# Substitutions at an antibody interface with a Streptomyces L-PSP family protein

The target, a Streptomyces endoribonuclease L-PSP family protein: MSGSTWEDTLGSARAVAAGDRVLVSGTAPLADGGRMSVSATDDPYEQTRAAFGDAVEALRPYGLGLEAVVRTRMYLSHVRDVEEVARAHRELFEAVRPVSTVLVTAGFVDPRVLVTVELEAYRGDERG

The starting antibody Fv: VH: QVQLVESGGGLVKPGGSLRLSCAASGFTIRNANMNWVRQAPGKGLEWVGRIRNEENGYTTDHAAPVKGRFAISRDDSENTLYLQMNSLKTEDTAVYYCTTLILLMEGGRRRLFNVWGQGTMVTVSS VL: DIQMTQSPSSLSASVGDRVTITCRAGQSVGSLLNWYQQKPGKAPKLLIYAAFLLISGVPSRFSGSGSGTDFTLTISSLQREDFATYYCQQYDSLYSFGGGTKVEIK

The predicted pose of the binder on its target:
């Protein structure tokens, strides 16, 4: 649990373990989880890198990393950004090849946010 | 145990030929893209070439210094990668490694393995 | 063939120091850059995938950053076991390695 102000606002967690799965909440490209601070400005490629970087980092308390990711979802403000979001996703996940969904939304609370992501990881037969 | 083992290195004169083998155990190479990387004594790593898996048509690519002289092949049923080296030059002197990055299931959990062999030494000198 | 320029070629540091190694690609490679550690007489070990994604089991004192042409590997607090040679490697267009950075303990 990160304790970000956005998580407190929603009554939600950064990540939750549920049996063999670890679920990571929707993650924006922020400097510190929960603040609306866009580090990649108007670049959807860089925003996607930042968002997935933070989401994958949320797996570390569970002893998991990139290789454990089995599902990704990407929510976009604009359909025109699909190619750059996909390019970032491919570069990060090509070796792992999770199942993935891309959705175009009406937008986000902070209009500078072009993409948010969520992911699900599988921890297998780890005992503990 | 996931492992790659190179063999076939040795001393050869300039202009000669040599064939290296790389045997895999603990996993099948069938779905992996396989690479050769070399390292001259006291020098850095140098990529030599790659052969893609069956899904990608077994296509090969080579670094410029070896293109036309080296050929990469694989036998998935023998779980073995090969490097045929022809028209050898003194600058080909190096330890030759085979390597791959592969996603495997180990104990029910996905693991990303970057597998390297121990290397085999090729010395090209008169 | 994408030229990879790695600097410095060597450095000396003490246990506990922050160490920074840079790598520059001759053309953009996006995030398609790995970092490897190699100890004498051993095969290389992958530390960082896709510019900044830490491989499972690699200590968190290692981090990667950058995209496009400029990349950095950082060791936040050097340990005795980190004394090794480090290589960057692009995999956008074929493969190529940087020249390596030898990290020596004072």
């Amino acid at each position: 649990m990160s304790g970000s102000t956005w998580e407190d606002t929603l009554g939600s967690a950064r990540a939750v373990a549920a049996g063999d799965r670890v679920l990571v909440s929707g993650t924006a490209p922020l400097a510190d989880g929960g603040r609306m601070s866009v580090s990649a400005t108007d670049d959807p490629y860089e925003q996607t890198r930042a968002a997935f970087g933070d989401a994958v980092e949320a797996l570390r308390p569970y002893g998991l990393g990139l290789e454990a990711v089995v599902r990704t979802r990407m929510y976009l403000s604009h359909v025109r950004d699909v190619e750059e979001v996909a390019r970032a996703h491919r570069e990060l996940f090509e070796a792992v090849r999770p199942v993935s969904t891309v959705l175009v939304t009406a937008g986000f609370v902070d209009p500078r946010v072009l993409v948010t992501v969520e992911l699900e990881a599988y921890r297998g037969d780890e005992r503990g | 145990q996931v492992q790659l083992v190179e063999s076939g290195g040795g001393l050869v004169k300039p202009g000669g030929s040599l064939r290296l083998s790389c045997a895999a155990s603990g996993f099948t190479i069938r779905n992996a893209n396989m690479n050769w990387v070399r390292q001259a004594p006291g020098k850095g790593l140098e990529w030599v070439g790659r052969i893609r898996n069956e899904e990608n048509g077994y296509t090969t690519d080579h670094a410029a210094p070896v293109k036309g002289r080296f050929a990469i092949s694989r036998d998935d049923s023998e779980n073995t990668l090969y490097l045929q080296m022809n028209s050898l030059k003194t600058e080909d002197t190096a330890v030759y490694y085979c390597t791959t990055l592969i996603l495997l299931m180990e104990g029910g959990r996905r693991r990303l393995f970057n597998v390297w062999g121990q290397g085999t030494m090729v010395t090209v000198s008169s | 063939d994408i030229q990879m320029t790695q600097s410095p070629s060597s450095l000396s540091a003490s246990v506990g120091d922050r160490v920074t190694i840079t790598c520059r690609a001759g053309q953009s490679v996006g995030s398609l850059l790995n970092w490897y550690q190699q100890k004498p007489g051993k095969a290389p070990k992958l530390l960082i995938y896709a510019a900044f994604l830490l491989i499972s089991g690699v200590p968190s004192r290692f981090s990667g950053s950058g995209s496009g042409t400029d990349f950095t590997l950082t060791i936040s607090s050097l340990q005795r076991e980190d004394f090794a040679t480090y290589y960057c490697q692009q995999y956008d267009s074929l493969y190529s390695f940087g020249g390596g950075t030898k990290v020596e303990i004072k």

The site was largely helical, with a hydrophobic patch (Val56, Leu66, Leu92, Ala95, Val96) bordered by charged residues such as Arg49, Glu67 and Glu91. CDR-L2 and the adjoining framework covered the patch, flanked by CDR-L1 and CDR-H3. Antibody residues are prefixed H: or L: and numbered sequentially along each chain; target residues have no prefix. All structures and changes in binding were computed, not measured.

## 1. CDR-L2 and CDR-L3

L:Phe52Leu + L:Leu53Ile + L:Tyr91Phe made predicted binding far weaker than in the starting design. L:Phe52 had rested against Arg49, Gly53 and Leu92, and L:Leu53 against Val56, Leu66 and Leu92, while L:Tyr91 grazed Glu91. The variant could not be placed reliably on the target, and no single substitution could be blamed.

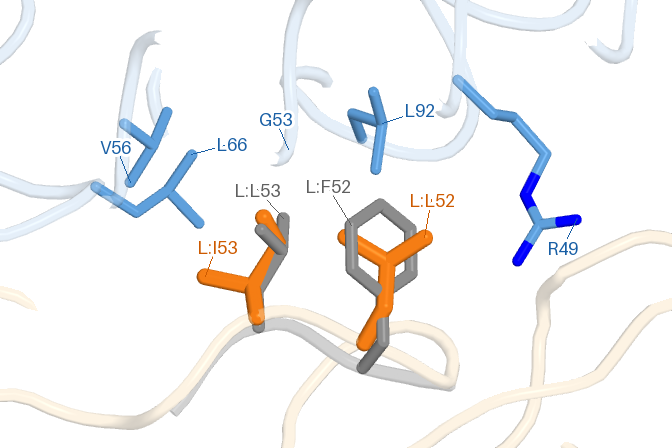
L:Leu53Ile and L:Phe52Leu near Arg49, Val56, Leu66 and Leu92, with old side chains gray, new ones orange and target residues blue. These views use one predicted model apiece and draw its polar contacts as dashes; only those that persist from model to model count as bonds in the text.

## 2. CDR-H3

H:Gly107Ser left predicted binding about the same. The serine reached Glu126, where glycine had made no lasting contact, but this peripheral touch apparently added little.

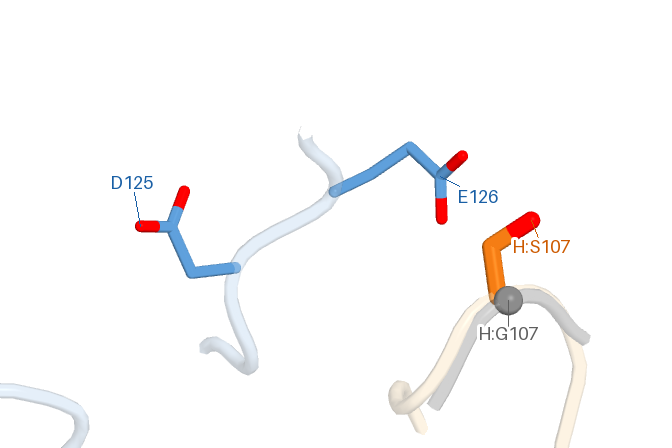
H:Gly107Ser beside Asp125 and Glu126.

## 3. CDR-L2

With L:Phe52Asp, the design was predicted to bind far worse, and no dependable pose emerged. Although aspartate might pair with Arg49, it probably could not replace the ring's nonpolar cover of Gly53 and Leu92, and burying a charge is costly.

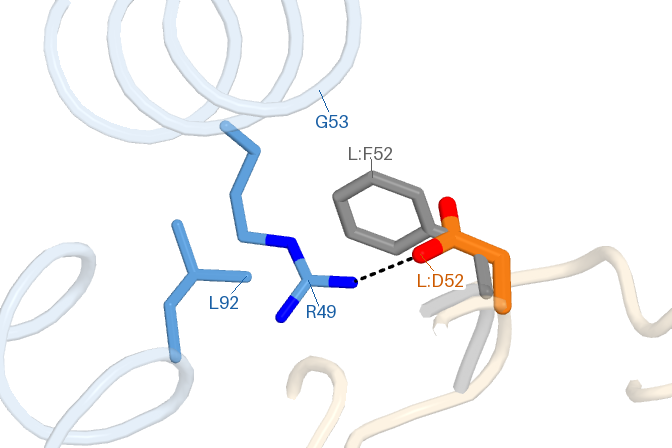
L:Phe52Asp with Arg49, Gly53 and Leu92.

## 4. CDR-H1

H:Arg30Ser had no appreciable effect on predicted binding. Neither side chain steadily engaged the target, and the starting design remained the current lead.

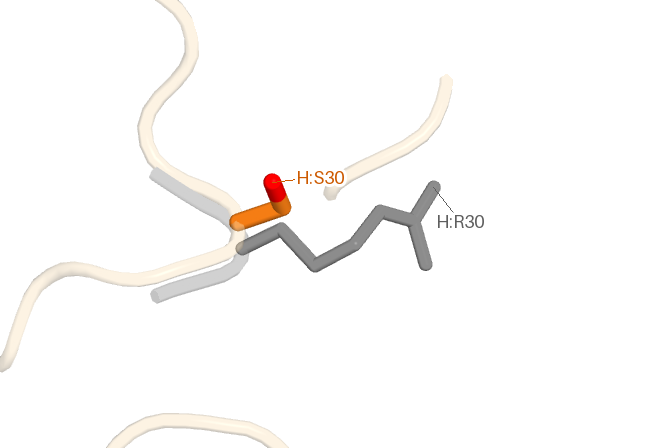
H:Arg30Ser, with no target residue close enough to draw.

## 5. CDR-L3

Predicted binding was stronger with L:Tyr91Arg, which became the current lead. Tyrosine had only brushed Glu91, whereas the long, cationic arginine formed a salt bridge with Glu94. This charge pairing presumably outweighed the loss of hydrogen bonds from L:Tyr49 to the Ala95 backbone and from L:Ser67 to Arg49.

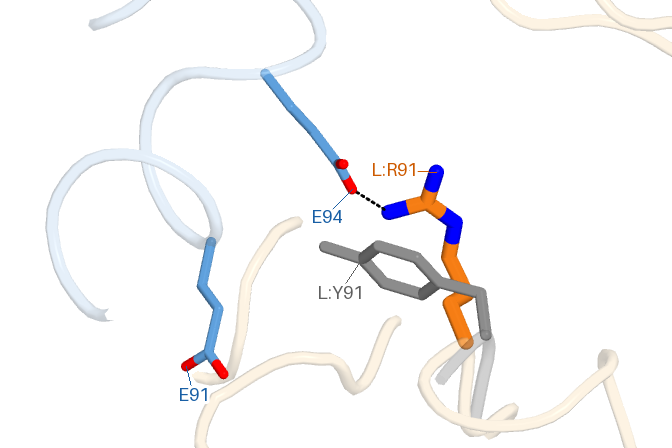
L:Tyr91Arg with Glu91 and Glu94.

## 6. CDR-L3

L:Ser93Gly was predicted to bind about as well as the current lead and was not kept. Neither residue made steady target contact. L:Tyr49 regained its hydrogen bond to the Ala95 backbone, without evident benefit.

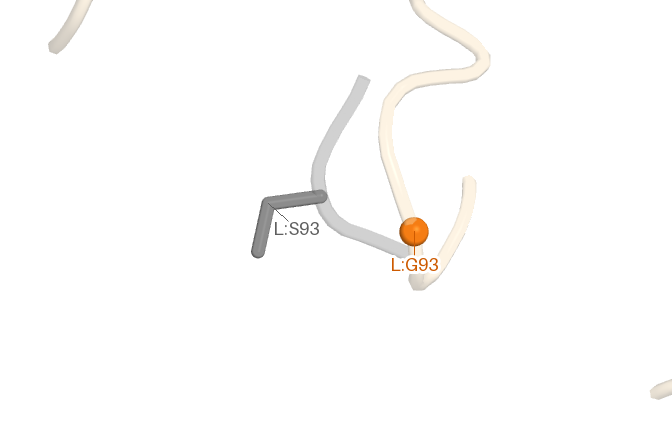
L:Ser93Gly, with no target residue within drawing range.

## 7. CDR-L1 and CDR-L2

L:Val29Ala + L:Phe52Ala + L:Ser56Phe greatly weakened predicted binding, leaving the pose uncertain. L:Val29 had scarcely touched Glu91, but the other substitutions removed the ring lying on Arg49, Gly53 and Leu92 and the hydroxyl bonded to Glu67. Either loss could have mattered; their effects were not separated.

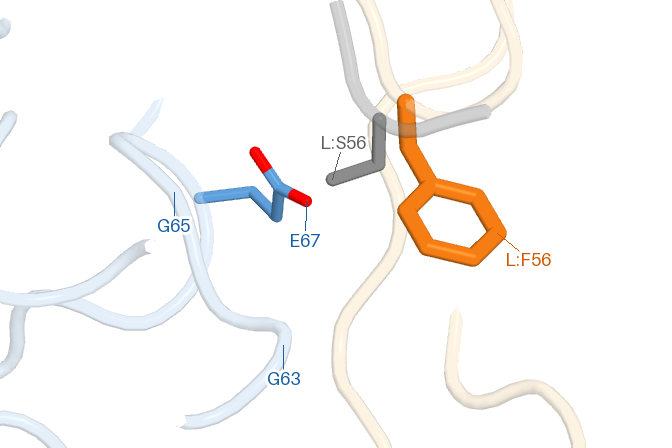
L:Ser56Phe near Gly63, Gly65 and Glu67.

## 8. CDR-L2

L:Leu53Ile, this time alone, was predicted to bind worse. Isoleucine kept Leu66 and Leu92 but lost Val56, and L:Ser67 no longer lay against Arg49. Branching closer to the backbone than leucine, it seemed to fill the hydrophobic patch less completely.

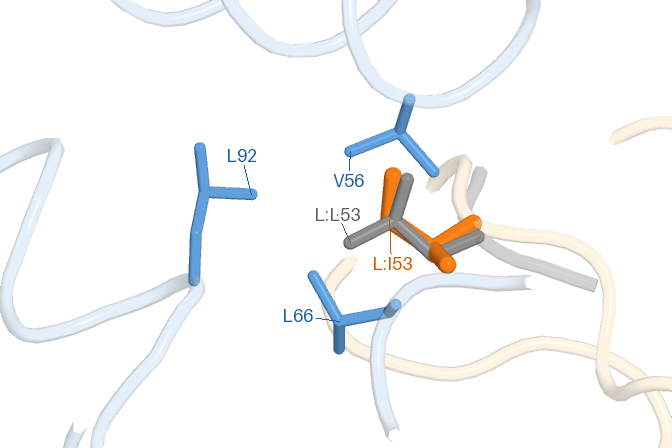
L:Leu53Ile with Val56, Leu66 and Leu92.

## 9. CDR-L1 and CDR-L2

Predicted binding was much weaker for L:Gly30His + L:Leu32Phe + L:Ser56Arg. Previously, L:Gly30 had skimmed Tyr45, Arg87 and Glu91, L:Leu32 had leaned on Glu91, and L:Ser56 had hydrogen-bonded to Glu67. Every replacement was larger, so crowding was plausible, but without a trustworthy pose the cause remained open.

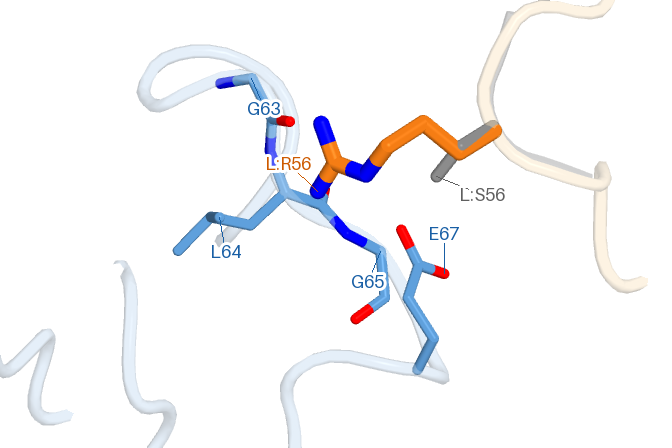
L:Ser56Arg near Gly63, Leu64, Gly65 and Glu67, with the variant laid onto the earlier design's pose.

## 10. CDR-L2

L:Phe52Ile was predicted to bind better and joined L:Tyr91Arg in the current lead. Isoleucine retained Arg49 and Leu92 but gave up Gly53. Elsewhere, L:Ser31 gained packing against Glu91, while H:Leu112 parted from Glu67 and L:Ser67 from Arg49. Unlike aspartate, isoleucine preserved nonpolar cover, and its compact shape may have seated better than the ring, though the contacts alone did not explain the gain.

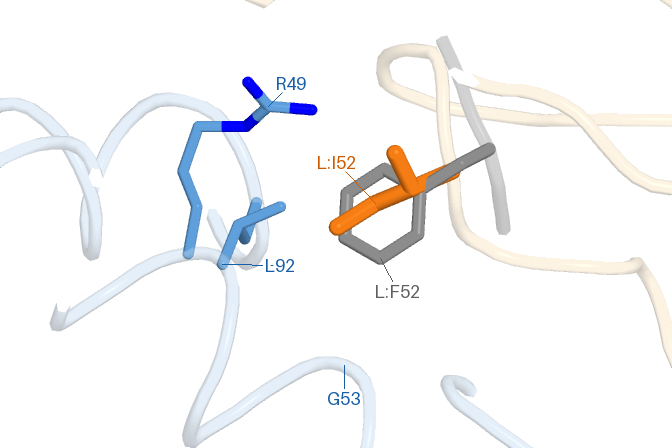
L:Phe52Ile with Arg49, Gly53 and Leu92.

## 11. CDR-L1

L:Gly30Ser gave weaker predicted binding. Serine hydrogen-bonded to Arg87 and Glu91, which glycine had only grazed, and L:Leu54 and L:Ile55 gained contact with Leu66. H:Leu112 returned to Glu67, but H:Leu103 lost its packing there and H:Arg110 its hydrogen bond to that residue's backbone. The added side chain may have shifted the antibody at a cost the new bonds did not repay.

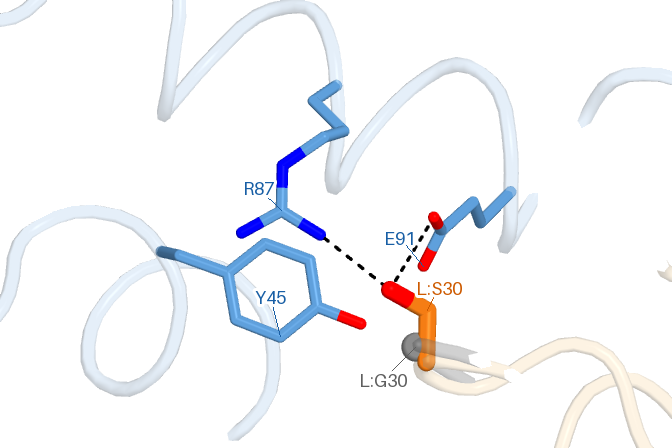
L:Gly30Ser with Tyr45, Arg87 and Glu91.

## 12. CDR-H3, light-chain framework and CDR-L2

The design carrying H:Gly108Ile + L:Tyr49Phe + L:Ala51Gly was predicted to bind far worse. Isoleucine packed against Tyr122 and Gly124, which glycine had barely reached, and phenylalanine kept tyrosine's contacts with Leu66 and Ala95. L:Gly51 lost alanine's faint touch on Arg49, although L:Ser67 regained contact there. H:Leu103 and H:Arg110 again let go of Glu67, suggesting a displaced CDR-H3, but responsibility could not be assigned to one substitution.

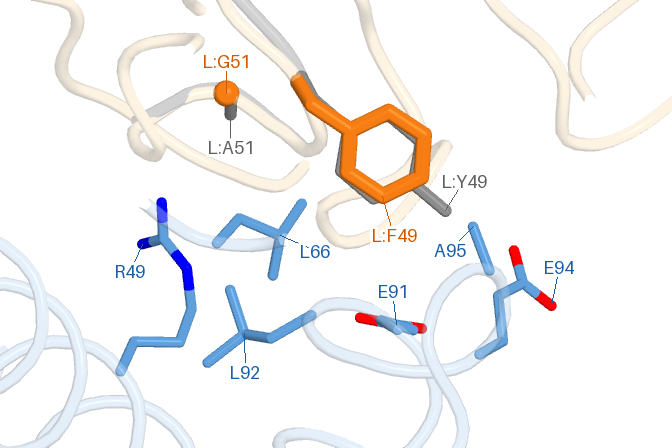
L:Tyr49Phe and L:Ala51Gly near Arg49, Leu66, Leu92 and Ala95.

## 13. CDR-H2

Predicted binding was essentially unchanged by H:Glu54Lys, which was not retained. The charge was reversed at a position with no steady target contact before or after.

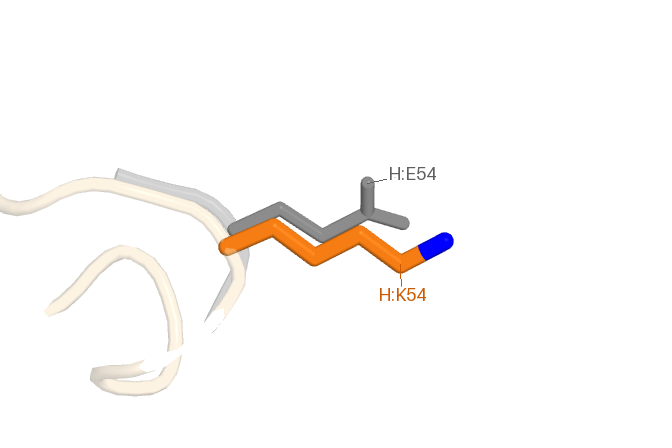
H:Glu54Lys, with no target residue near enough to show.

## 14. CDR-H1 and CDR-H3

H:Thr28Ser + H:Asn33Asp + H:Phe113Leu strengthened predicted binding and became the current lead. None of these positions steadily touched the target in either design. However, H:Leu112 gained packing against Leu66 and Glu67, and L:Arg91 a hydrogen bond to the Glu91 backbone. The effect was probably indirect, perhaps through loop conformation, and could not be credited to any one substitution.

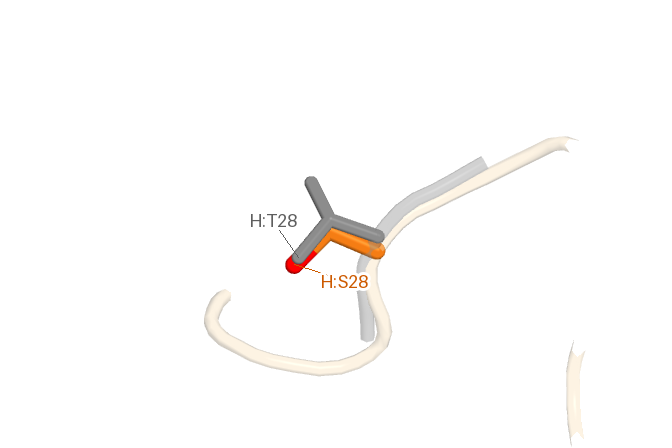
H:Thr28Ser, with no target residue close enough to appear.

## The best design and what the target favored

The best design combined L:Tyr91Arg + L:Phe52Ile + H:Thr28Ser + H:Asn33Asp + H:Phe113Leu. It was predicted to bind far better than the starting antibody, with a confidently modelled interface.

Its sequence: VH: QVQLVESGGGLVKPGGSLRLSCAASGFSIRNADMNWVRQAPGKGLEWVGRIRNEENGYTTDHAAPVKGRFAISRDDSENTLYLQMNSLKTEDTAVYYCTTLILLMEGGRRRLLNVWGQGTMVTVSS VL: DIQMTQSPSSLSASVGDRVTITCRAGQSVGSLLNWYQQKPGKAPKLLIYAAILLISGVPSRFSGSGSGTDFTLTISSLQREDFATYYCQQRDSLYSFGGGTKVEIK

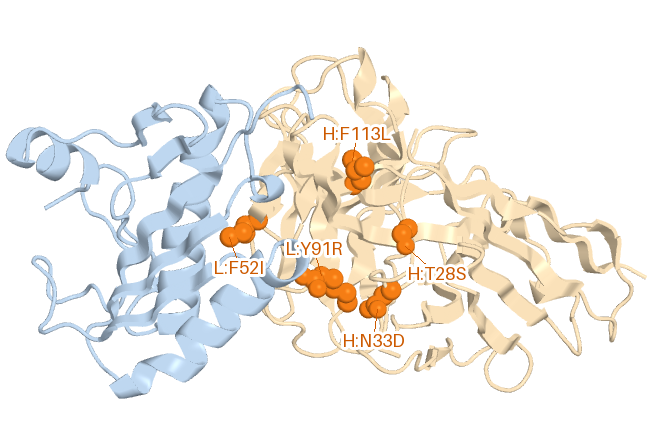
The final complex, with the target pale blue, the antibody pale orange and side chains differing from the start as orange spheres.

The predictions favored a well-fitted nonpolar core: isoleucine at L:52 against Arg49 and Leu92, and leucine at L:53 spanning Val56, Leu66 and Leu92, with L:Tyr49 and L:Ala50 alongside. At the acidic rim, they favored arginine at L:91 to pair with Glu94. L:Ser31 and L:Ser56 supplied hydrogen bonds, though neither was tested alone. The best design also held Glu67 through H:Leu103, H:Arg110 and H:Leu112.

The predictions argued against aspartate at L:52, isoleucine at L:53 and serine in place of L:Gly30. Extra peripheral contacts were no guarantee of stronger predicted binding, particularly when H:Leu103 and H:Arg110 lost their hold on Glu67.